The starting design was a helical minibinder of 83 residues, modelled against an ABM domain-containing protein from Acetobacter. It lay across a surface formed by helices, a strand and the loop leading into that strand.

Target sequence: MSEEITVVAFLKAKPGAEEKVAQAMVACIKPSRAESTNSQYVPNRDLDDPQTFVFVERWASRKALHDHMETSHFKTLAAELNTLLDAPIQLHILQPLPGA

Starting binder sequence: QYISPEKLASKKFIGELFSEASEKYGGNIFEELRFNVFVNFDKISKESKIKISKILIDLLENDATKKEIQKAYKEIINIIKSQ

Co-folded model of the target and the binder:
Amino acid sequence: MSEEITVVAFLKAKPGAEEKVAQAMVACIKPSRAESTNSQYVPNRDLDDPQTFVFVERWASRKALHDHMETSHFKTLAAELNTLLDAPIQLHILQPLPGA
Amino acid sequence: QYISPEKLASKKFIGELFSEASEKYGGNIFEELRFNVFVNFDKISKESKIKISKILIDLLENDATKKEIQKAYKEIINIIKSQ
């Protein structure tokens, strides 16, 4: 019932757009972590592929993730990414295995 | 039942359809699609938004197979790419 989820989202920036993607992701950190249902929100860049970025997130529920996607800071992120991505976003909504 | 073109193209209605599909069939593919549609929402034409809604409604009105869901996924991604 009260099952926390892990979210992993893979973003691929267009060549030359990497810093803009990074800036958009970073701008979303503080307001996302201020949501009461968020317990982790970490944008990352891949160490080897400069076009690859990954969100690693933890939310109280699937509904919490849905509500996050309705926030103004999420809408701002979406607008900033609008022309910057080279591939569709891959999203994984995960249940941590026991002991994780 | 009649659903106006304005409603079919609305972000709220499309989001509700994704949420319903996620609940009915399992969420990962539909939440991924939702994220991609929302990231691209302003560049998706009204006609294409209506098409996305109709694809989702069809899935919700029927007991879609995994293959049919994957076909819908590809259709929606292709719509986004064509904008």

Helix 3 of the binder supplied most of the interface. Its N28, E32 and N36 hydrogen-bonded to the target backbone at I93, L91 and I89 respectively, while its E31 rested against I93. The binder's F35 met the target's M69, F74 and I89, and its V39 met A78, L81 and I89. On the polar side, binder residues S19 and R34 hydrogen-bonded to the target's H66, and R34 formed a salt bridge with the target's E70. From helix 5, the binder's I77 and K81 leaned on the target's P88. All structures and outcomes here were computed, and none was measured by experiment.

Each step altered the incumbent, meaning the best design up to that point. The first was I77M, in helix 5, which conferred essentially no change in predicted binding. Methionine lay against the target's P88 as isoleucine had, suggesting that either hydrophobic side chain could cover the proline ring in this setting. The starting design remained the incumbent.

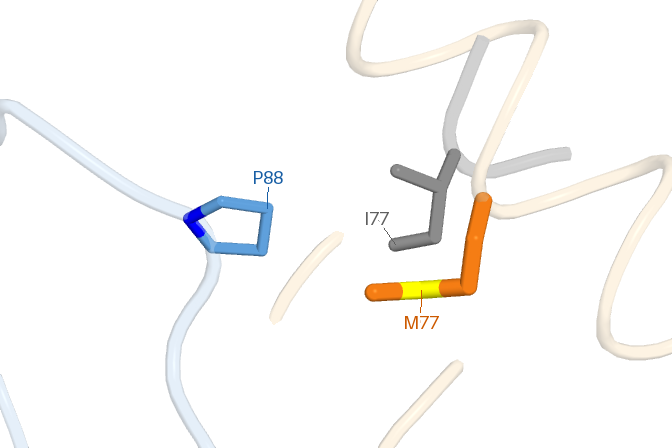
I77M is shown beside the target's P88, with the old side chain in gray, the new one in orange and the target in blue. Dashes in these pictures mark polar contacts in a single prediction; the text follows the consensus of the predictions, so the two can differ.

Incorporating R34V and V39R, both in helix 3, was predicted to reduce affinity sharply. R34 had engaged the target's H66 and E70, and V39 had sat among its A78, L81 and I89. The variant could not be placed reliably, so its contacts were unknown. Valine cannot form a salt bridge, and a long, charged arginine is a poor match for a nonpolar patch, so either change or both could have been responsible. Neither was kept.

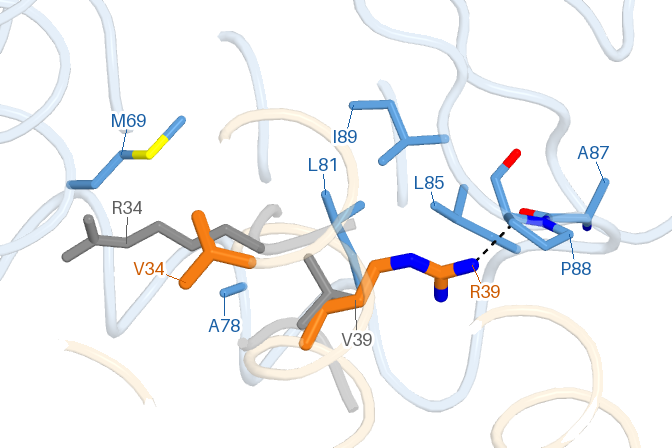
V39R and R34V are shown with target residues including M69, A78, L81 and I89.

Versus the incumbent, E32G in helix 3 bound worse in the prediction. The glutamate had lain along the target's I89, Q90 and L91 and hydrogen-bonded to the backbone of L91. No dependable binding arrangement emerged for the variant. Glycine removes the side chain and also tends to loosen a helix, and either effect may have weakened the fit against the strand. E32 stayed.

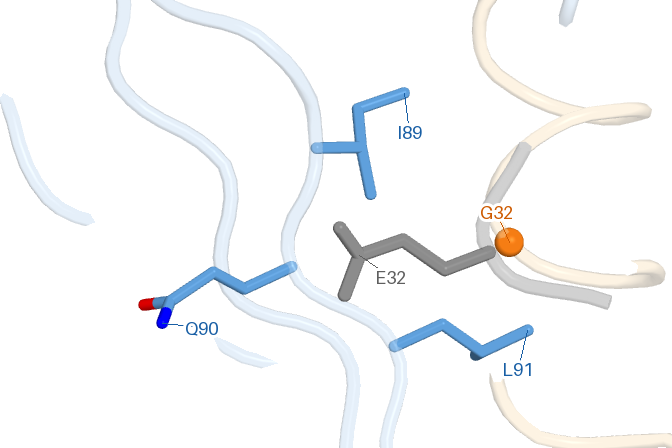
E32G is shown with the target's I89, Q90 and L91.

Carrying N36M, one turn further along helix 3, the modelled complex appeared far less stable than the incumbent. The asparagine had nestled against the target's P88 and I89 and formed a hydrogen bond to the backbone of I89. The variant's position on the target was uncertain, but methionine has no side-chain amide, which made the loss of that bond a plausible cause. The change was dropped.

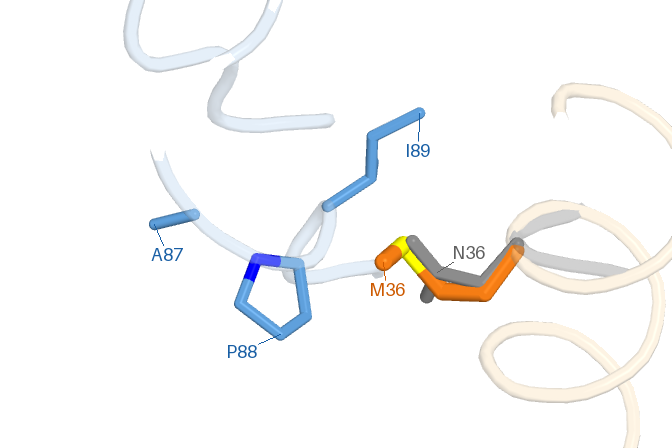
N36M is laid onto the earlier design's pose, near the target's A87, P88 and I89.

With N36Y at the same position, the target was expected to be held much more weakly than by the incumbent. No trustworthy geometry was available to show what became of the contacts with the target's P88 and I89. Tyrosine can form hydrogen bonds, but its hydroxyl sits at the far end of a bulky ring, so the site probably needed asparagine's short reach as well as its polarity. N36 was retained.

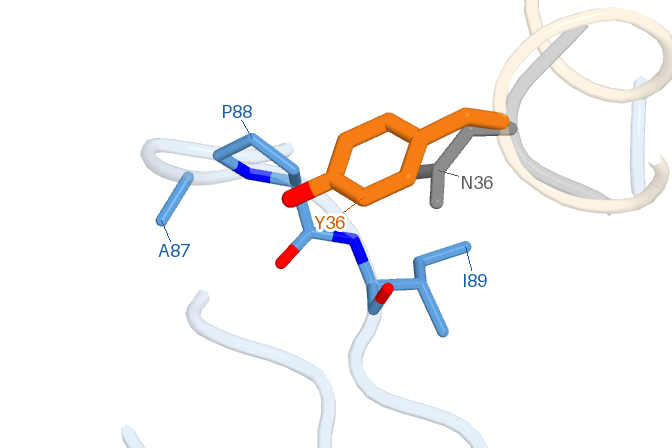
N36Y is overlaid on the earlier design's pose, with the target's A87, P88 and I89.

Judged against the incumbent, K81R in helix 5 left predicted binding about the same. Arginine preserved both the positive charge and the contact with the target's P88. Elsewhere, the backbone of the binder's G27 gained a hydrogen bond to the target's R62, without evident benefit. The starting design still stood.

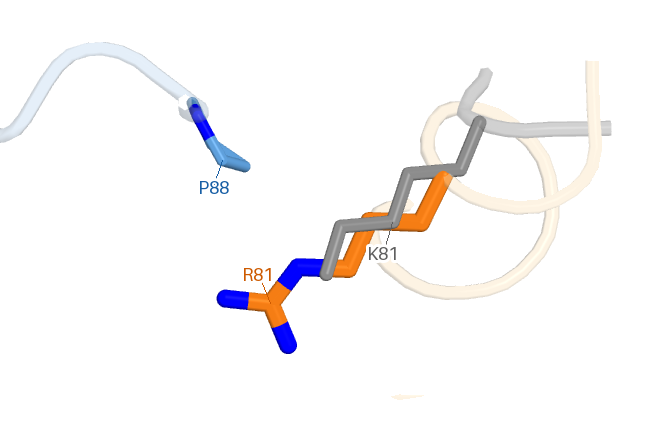
K81R is shown next to the target's P88.

Incorporating N28S, at the start of helix 3, was predicted to boost affinity. Asparagine had touched the target's I93 and hydrogen-bonded to its backbone. Serine lacked that bond in this model but lay along the target's L91, H92 and I93. Meanwhile the binder's E31 reached the target's L65, and the binder's F35 lost contact with the target's M69. The smaller side chain may have let this end of the helix settle more comfortably against the strand. This variant became the incumbent.

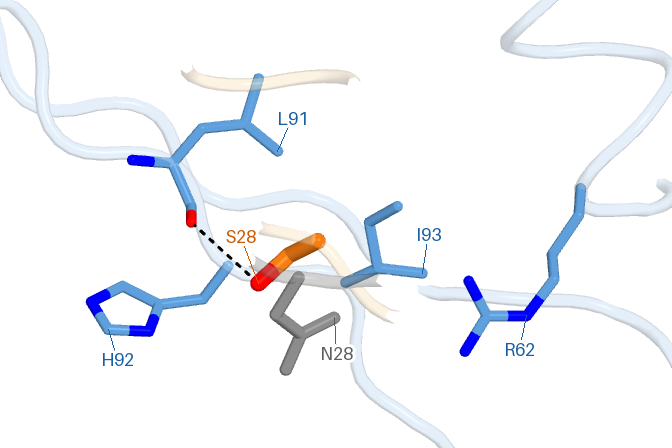
N28S is shown with the target's R62, L91, H92 and I93.

Versus that new incumbent, F35V in the middle of helix 3 was computed to bind better. The phenylalanine had by then been contacting the target's F74, L81 and I89, whereas valine contacted M69 and I89. The backbone of the binder's V39 gained a hydrogen bond to the target's N82, and the binder's E31 parted from the target's L65. One reading was that the ring had been bulkier than this hydrophobic patch preferred, and that valine allowed the helix to seat better. F35V was carried forward with N28S.

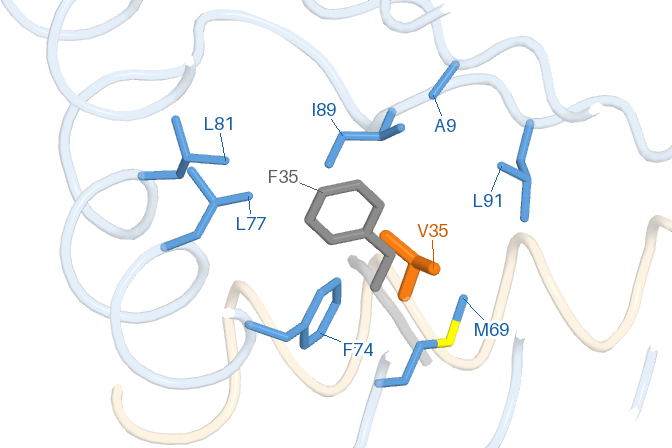
F35V is shown among target residues including M69, F74, L81 and I89.

Carrying K11M and E23D, both in helix 2, the modelled complex appeared more stable than the incumbent. Neither original residue had made a consistent contact. M11 now lay against the target's K75, while D23 only grazed its R62 and H66. That same arginine gained hydrogen bonds with the binder's S22 and G27 backbone, and a salt bridge with the binder's E31. Methionine could plausibly cover the hydrocarbon stem of K75 where lysine would have brought a like charge, although this step alone could not separate the changes. Both entered the incumbent.

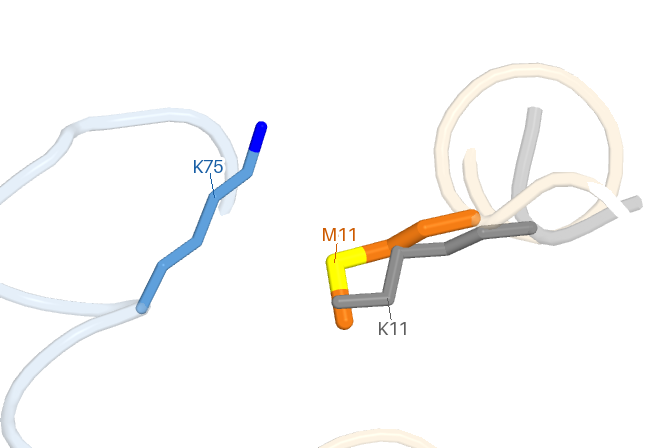
K11M is shown beside the target's K75.

With E31M and N36L together in helix 3, the target was expected to be held far more weakly. E31 had provided the salt bridge to the target's R62, a hydrogen bond to H66 and contact with I93, while N36 had bonded to the target backbone at I89. The variant yielded no reliable placement. Both changes replaced polar groups with nonpolar ones unable to supply those bonds. The result was consistent with the earlier replacements of N36, but the share due to E31M was unknown. The pair was set aside.

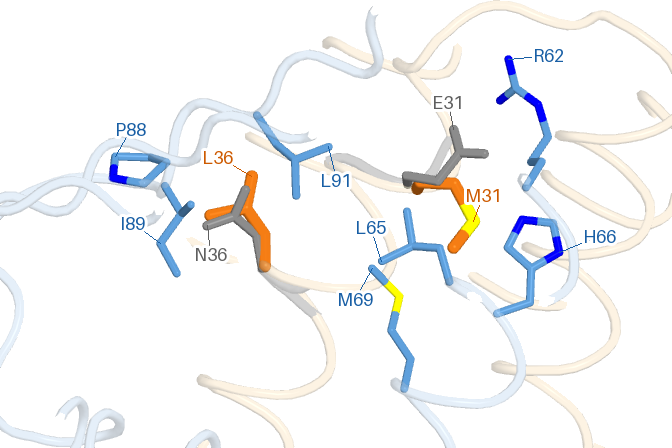
E31M and N36L are laid onto the earlier design's pose, with target residues including R62, H66, P88 and I89.

Judged against the incumbent, I3V conferred no appreciable change in predicted binding. This position lay in a loop near the binder's amino terminus, and neither isoleucine nor valine made lasting contact with the target, so the shorter side chain presumably mattered little to the interface. I3 was left in place.

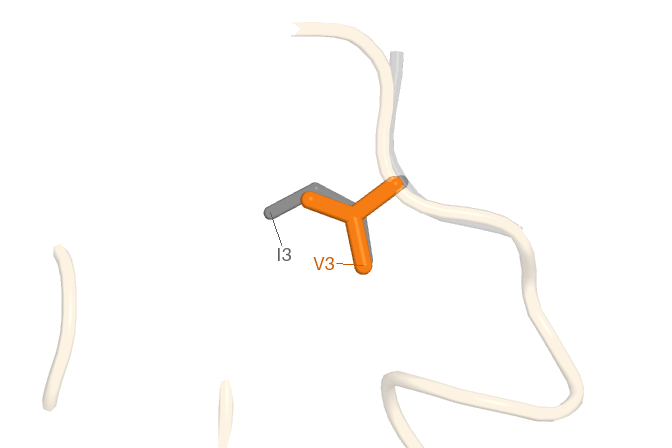
I3V is shown with no target residue near enough to be drawn.

Incorporating I77M into helix 5 of the current incumbent was predicted to raise affinity. Here isoleucine had only brushed the target's P88, and methionine made fuller contact with it, while the binder's K81 lost its own contact with that proline. In helix 3, E31 gained contact with the target's M69, and V35 with the target's F74 and L91. The same change had been neutral in the starting design, where isoleucine already reached P88. The intervening changes may have shifted the binder enough for a longer side chain to become useful. M77 joined the incumbent.

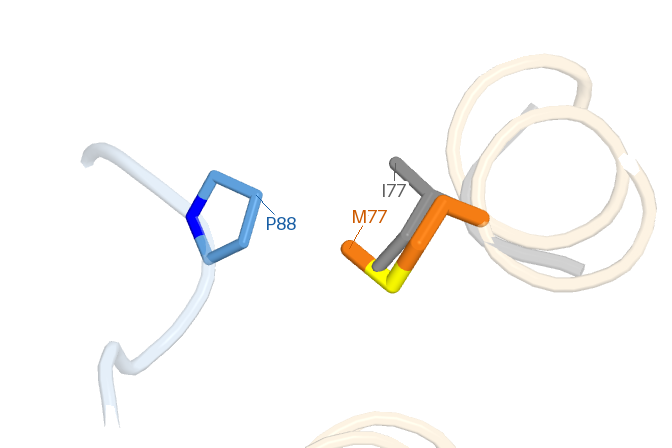
I77M is shown with the target's P88.

Versus the incumbent, N40E in helix 3 bound about equally well in the prediction. Asparagine and glutamate both merely skimmed the target's N82, so the added charge apparently found no useful partner at this edge of the site. The change was not taken up.

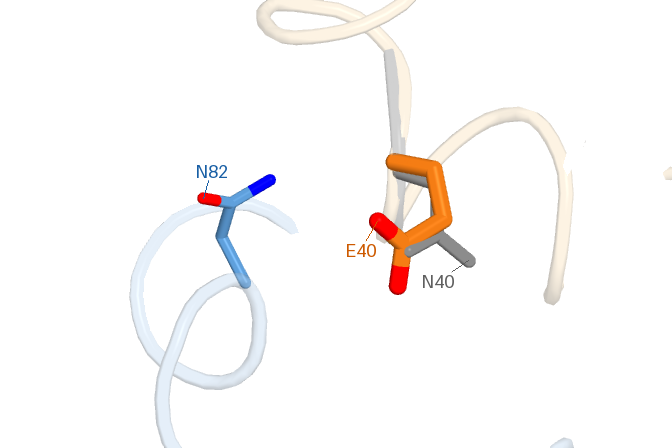
N40E is shown near the target's N82.

Carrying D23Y in helix 2, the modelled complex appeared less stable than the incumbent. Where aspartate had scarcely reached the target's R62 and H66, tyrosine lay against R62 and hydrogen-bonded to the target backbone at K63. Hydrogen bonds also appeared between the binder's S22 backbone and R62, and between its R34 and H66. However, R62 lost its salt bridge with the binder's E31 and its bond to the G27 backbone, and the binder's S28 came away from the target's H92. The ring seemed to have drawn R62 out of a more valuable arrangement. D23 stayed.

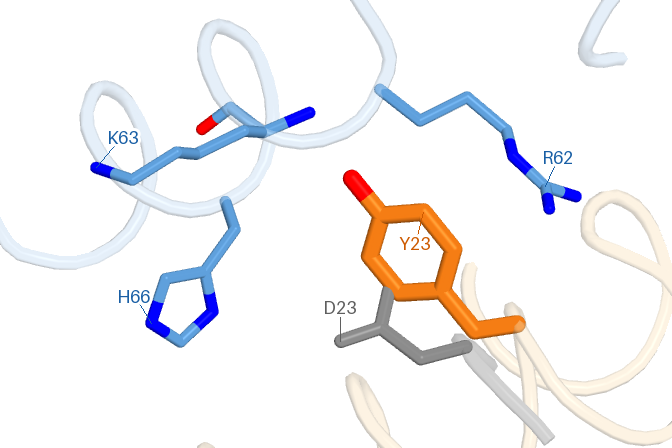
D23Y is shown with the target's R62, K63 and H66.

With E31Q in helix 3, the target was expected to be held more weakly than by the incumbent. Glutamine kept the hydrogen bond to the target's H66 and the contacts with its H66, M69 and I93, but the salt bridge to its R62 was gone. Because the two side chains are close in size and shape, the comparison pointed to the negative charge as the useful feature. E31 was retained.

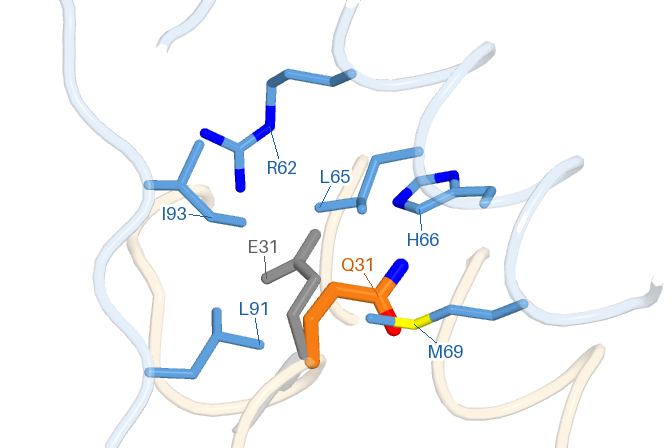
E31Q is shown with target residues including R62, H66, M69 and I93.

Judged against the incumbent, D23E, which restored the starting residue in helix 2, conferred no real change in predicted binding. Aspartate's glancing contact with the target's R62 and H66 gave way to no persistent contact. This suggested that K11M had supplied the benefit of the earlier pair, although the reversal was made in a design that also carried M77. The incumbent kept D23.

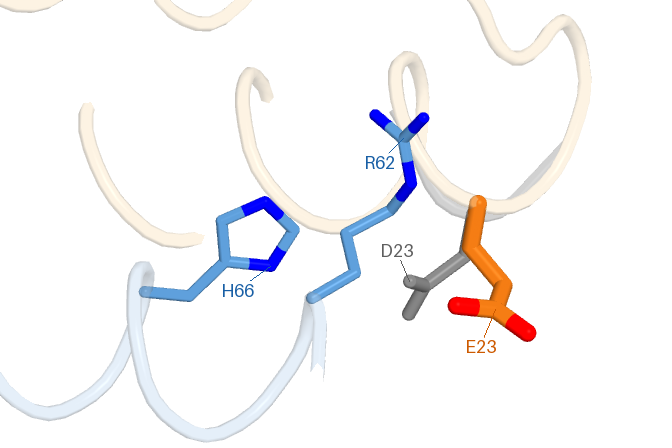
D23E is shown with the target's R62 and H66.

The best design overall carried K11M, E23D, N28S, F35V and I77M. It ranked far above the start in predicted binding, and its interface was modelled with confidence.

Final binder sequence: QYISPEKLASMKFIGELFSEASDKYGGSIFEELRVNVFVNFDKISKESKIKISKILIDLLENDATKKEIQKAYKEIMNIIKSQ

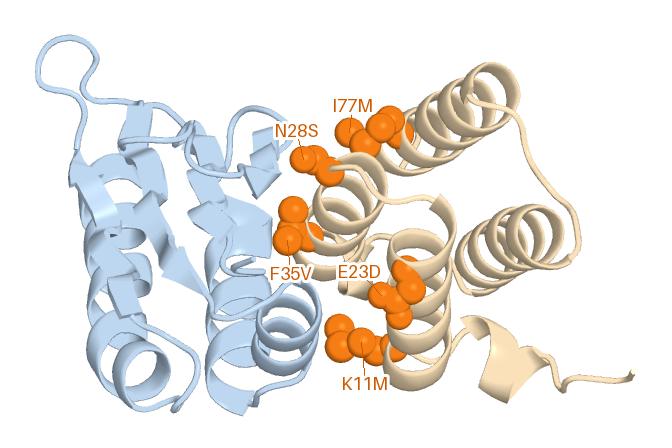
The whole final complex is shown with the target in pale blue, the binder in pale orange and the side chains that differ from the start as orange spheres.

The predictions favored a binder whose helix 3 presented polar residues to the target's exposed backbone. In the final model, the binder's S28, E32 and N36 hydrogen-bonded to the target's I93, L91 and I89 respectively. Serine was preferred to asparagine at position 28, glutamate to glycine at 32, and asparagine to everything tried at 36. Beside this row, compact hydrophobic side chains suited the nonpolar patch, with the binder's V35 against the target's M69, F74, I89 and L91, and its V39 against A78 and L81.

On the polar side, the predictions favored a negative charge at binder position 31, paired with the target's R62. The binder's S22 and G27 also bonded to that arginine, while its R34 paired with the target's E70 and its K43 engaged the target's N82, though none of these was changed on its own. At the margins, methionine was favored at binder position 77, against the target's P88, once the other changes were present, and probably at position 11, against the target's K75. The replacements tried at binder positions 3, 40 and 81 made little difference.

The predictions argued against bulky or nonpolar residues at binder position 36, glycine at 32, loss of the charge at 31, and R34V combined with V39R. They also preferred valine to phenylalanine at 35 and aspartate to tyrosine at 23, where new contacts came at the expense of the existing bonds around the target's R62.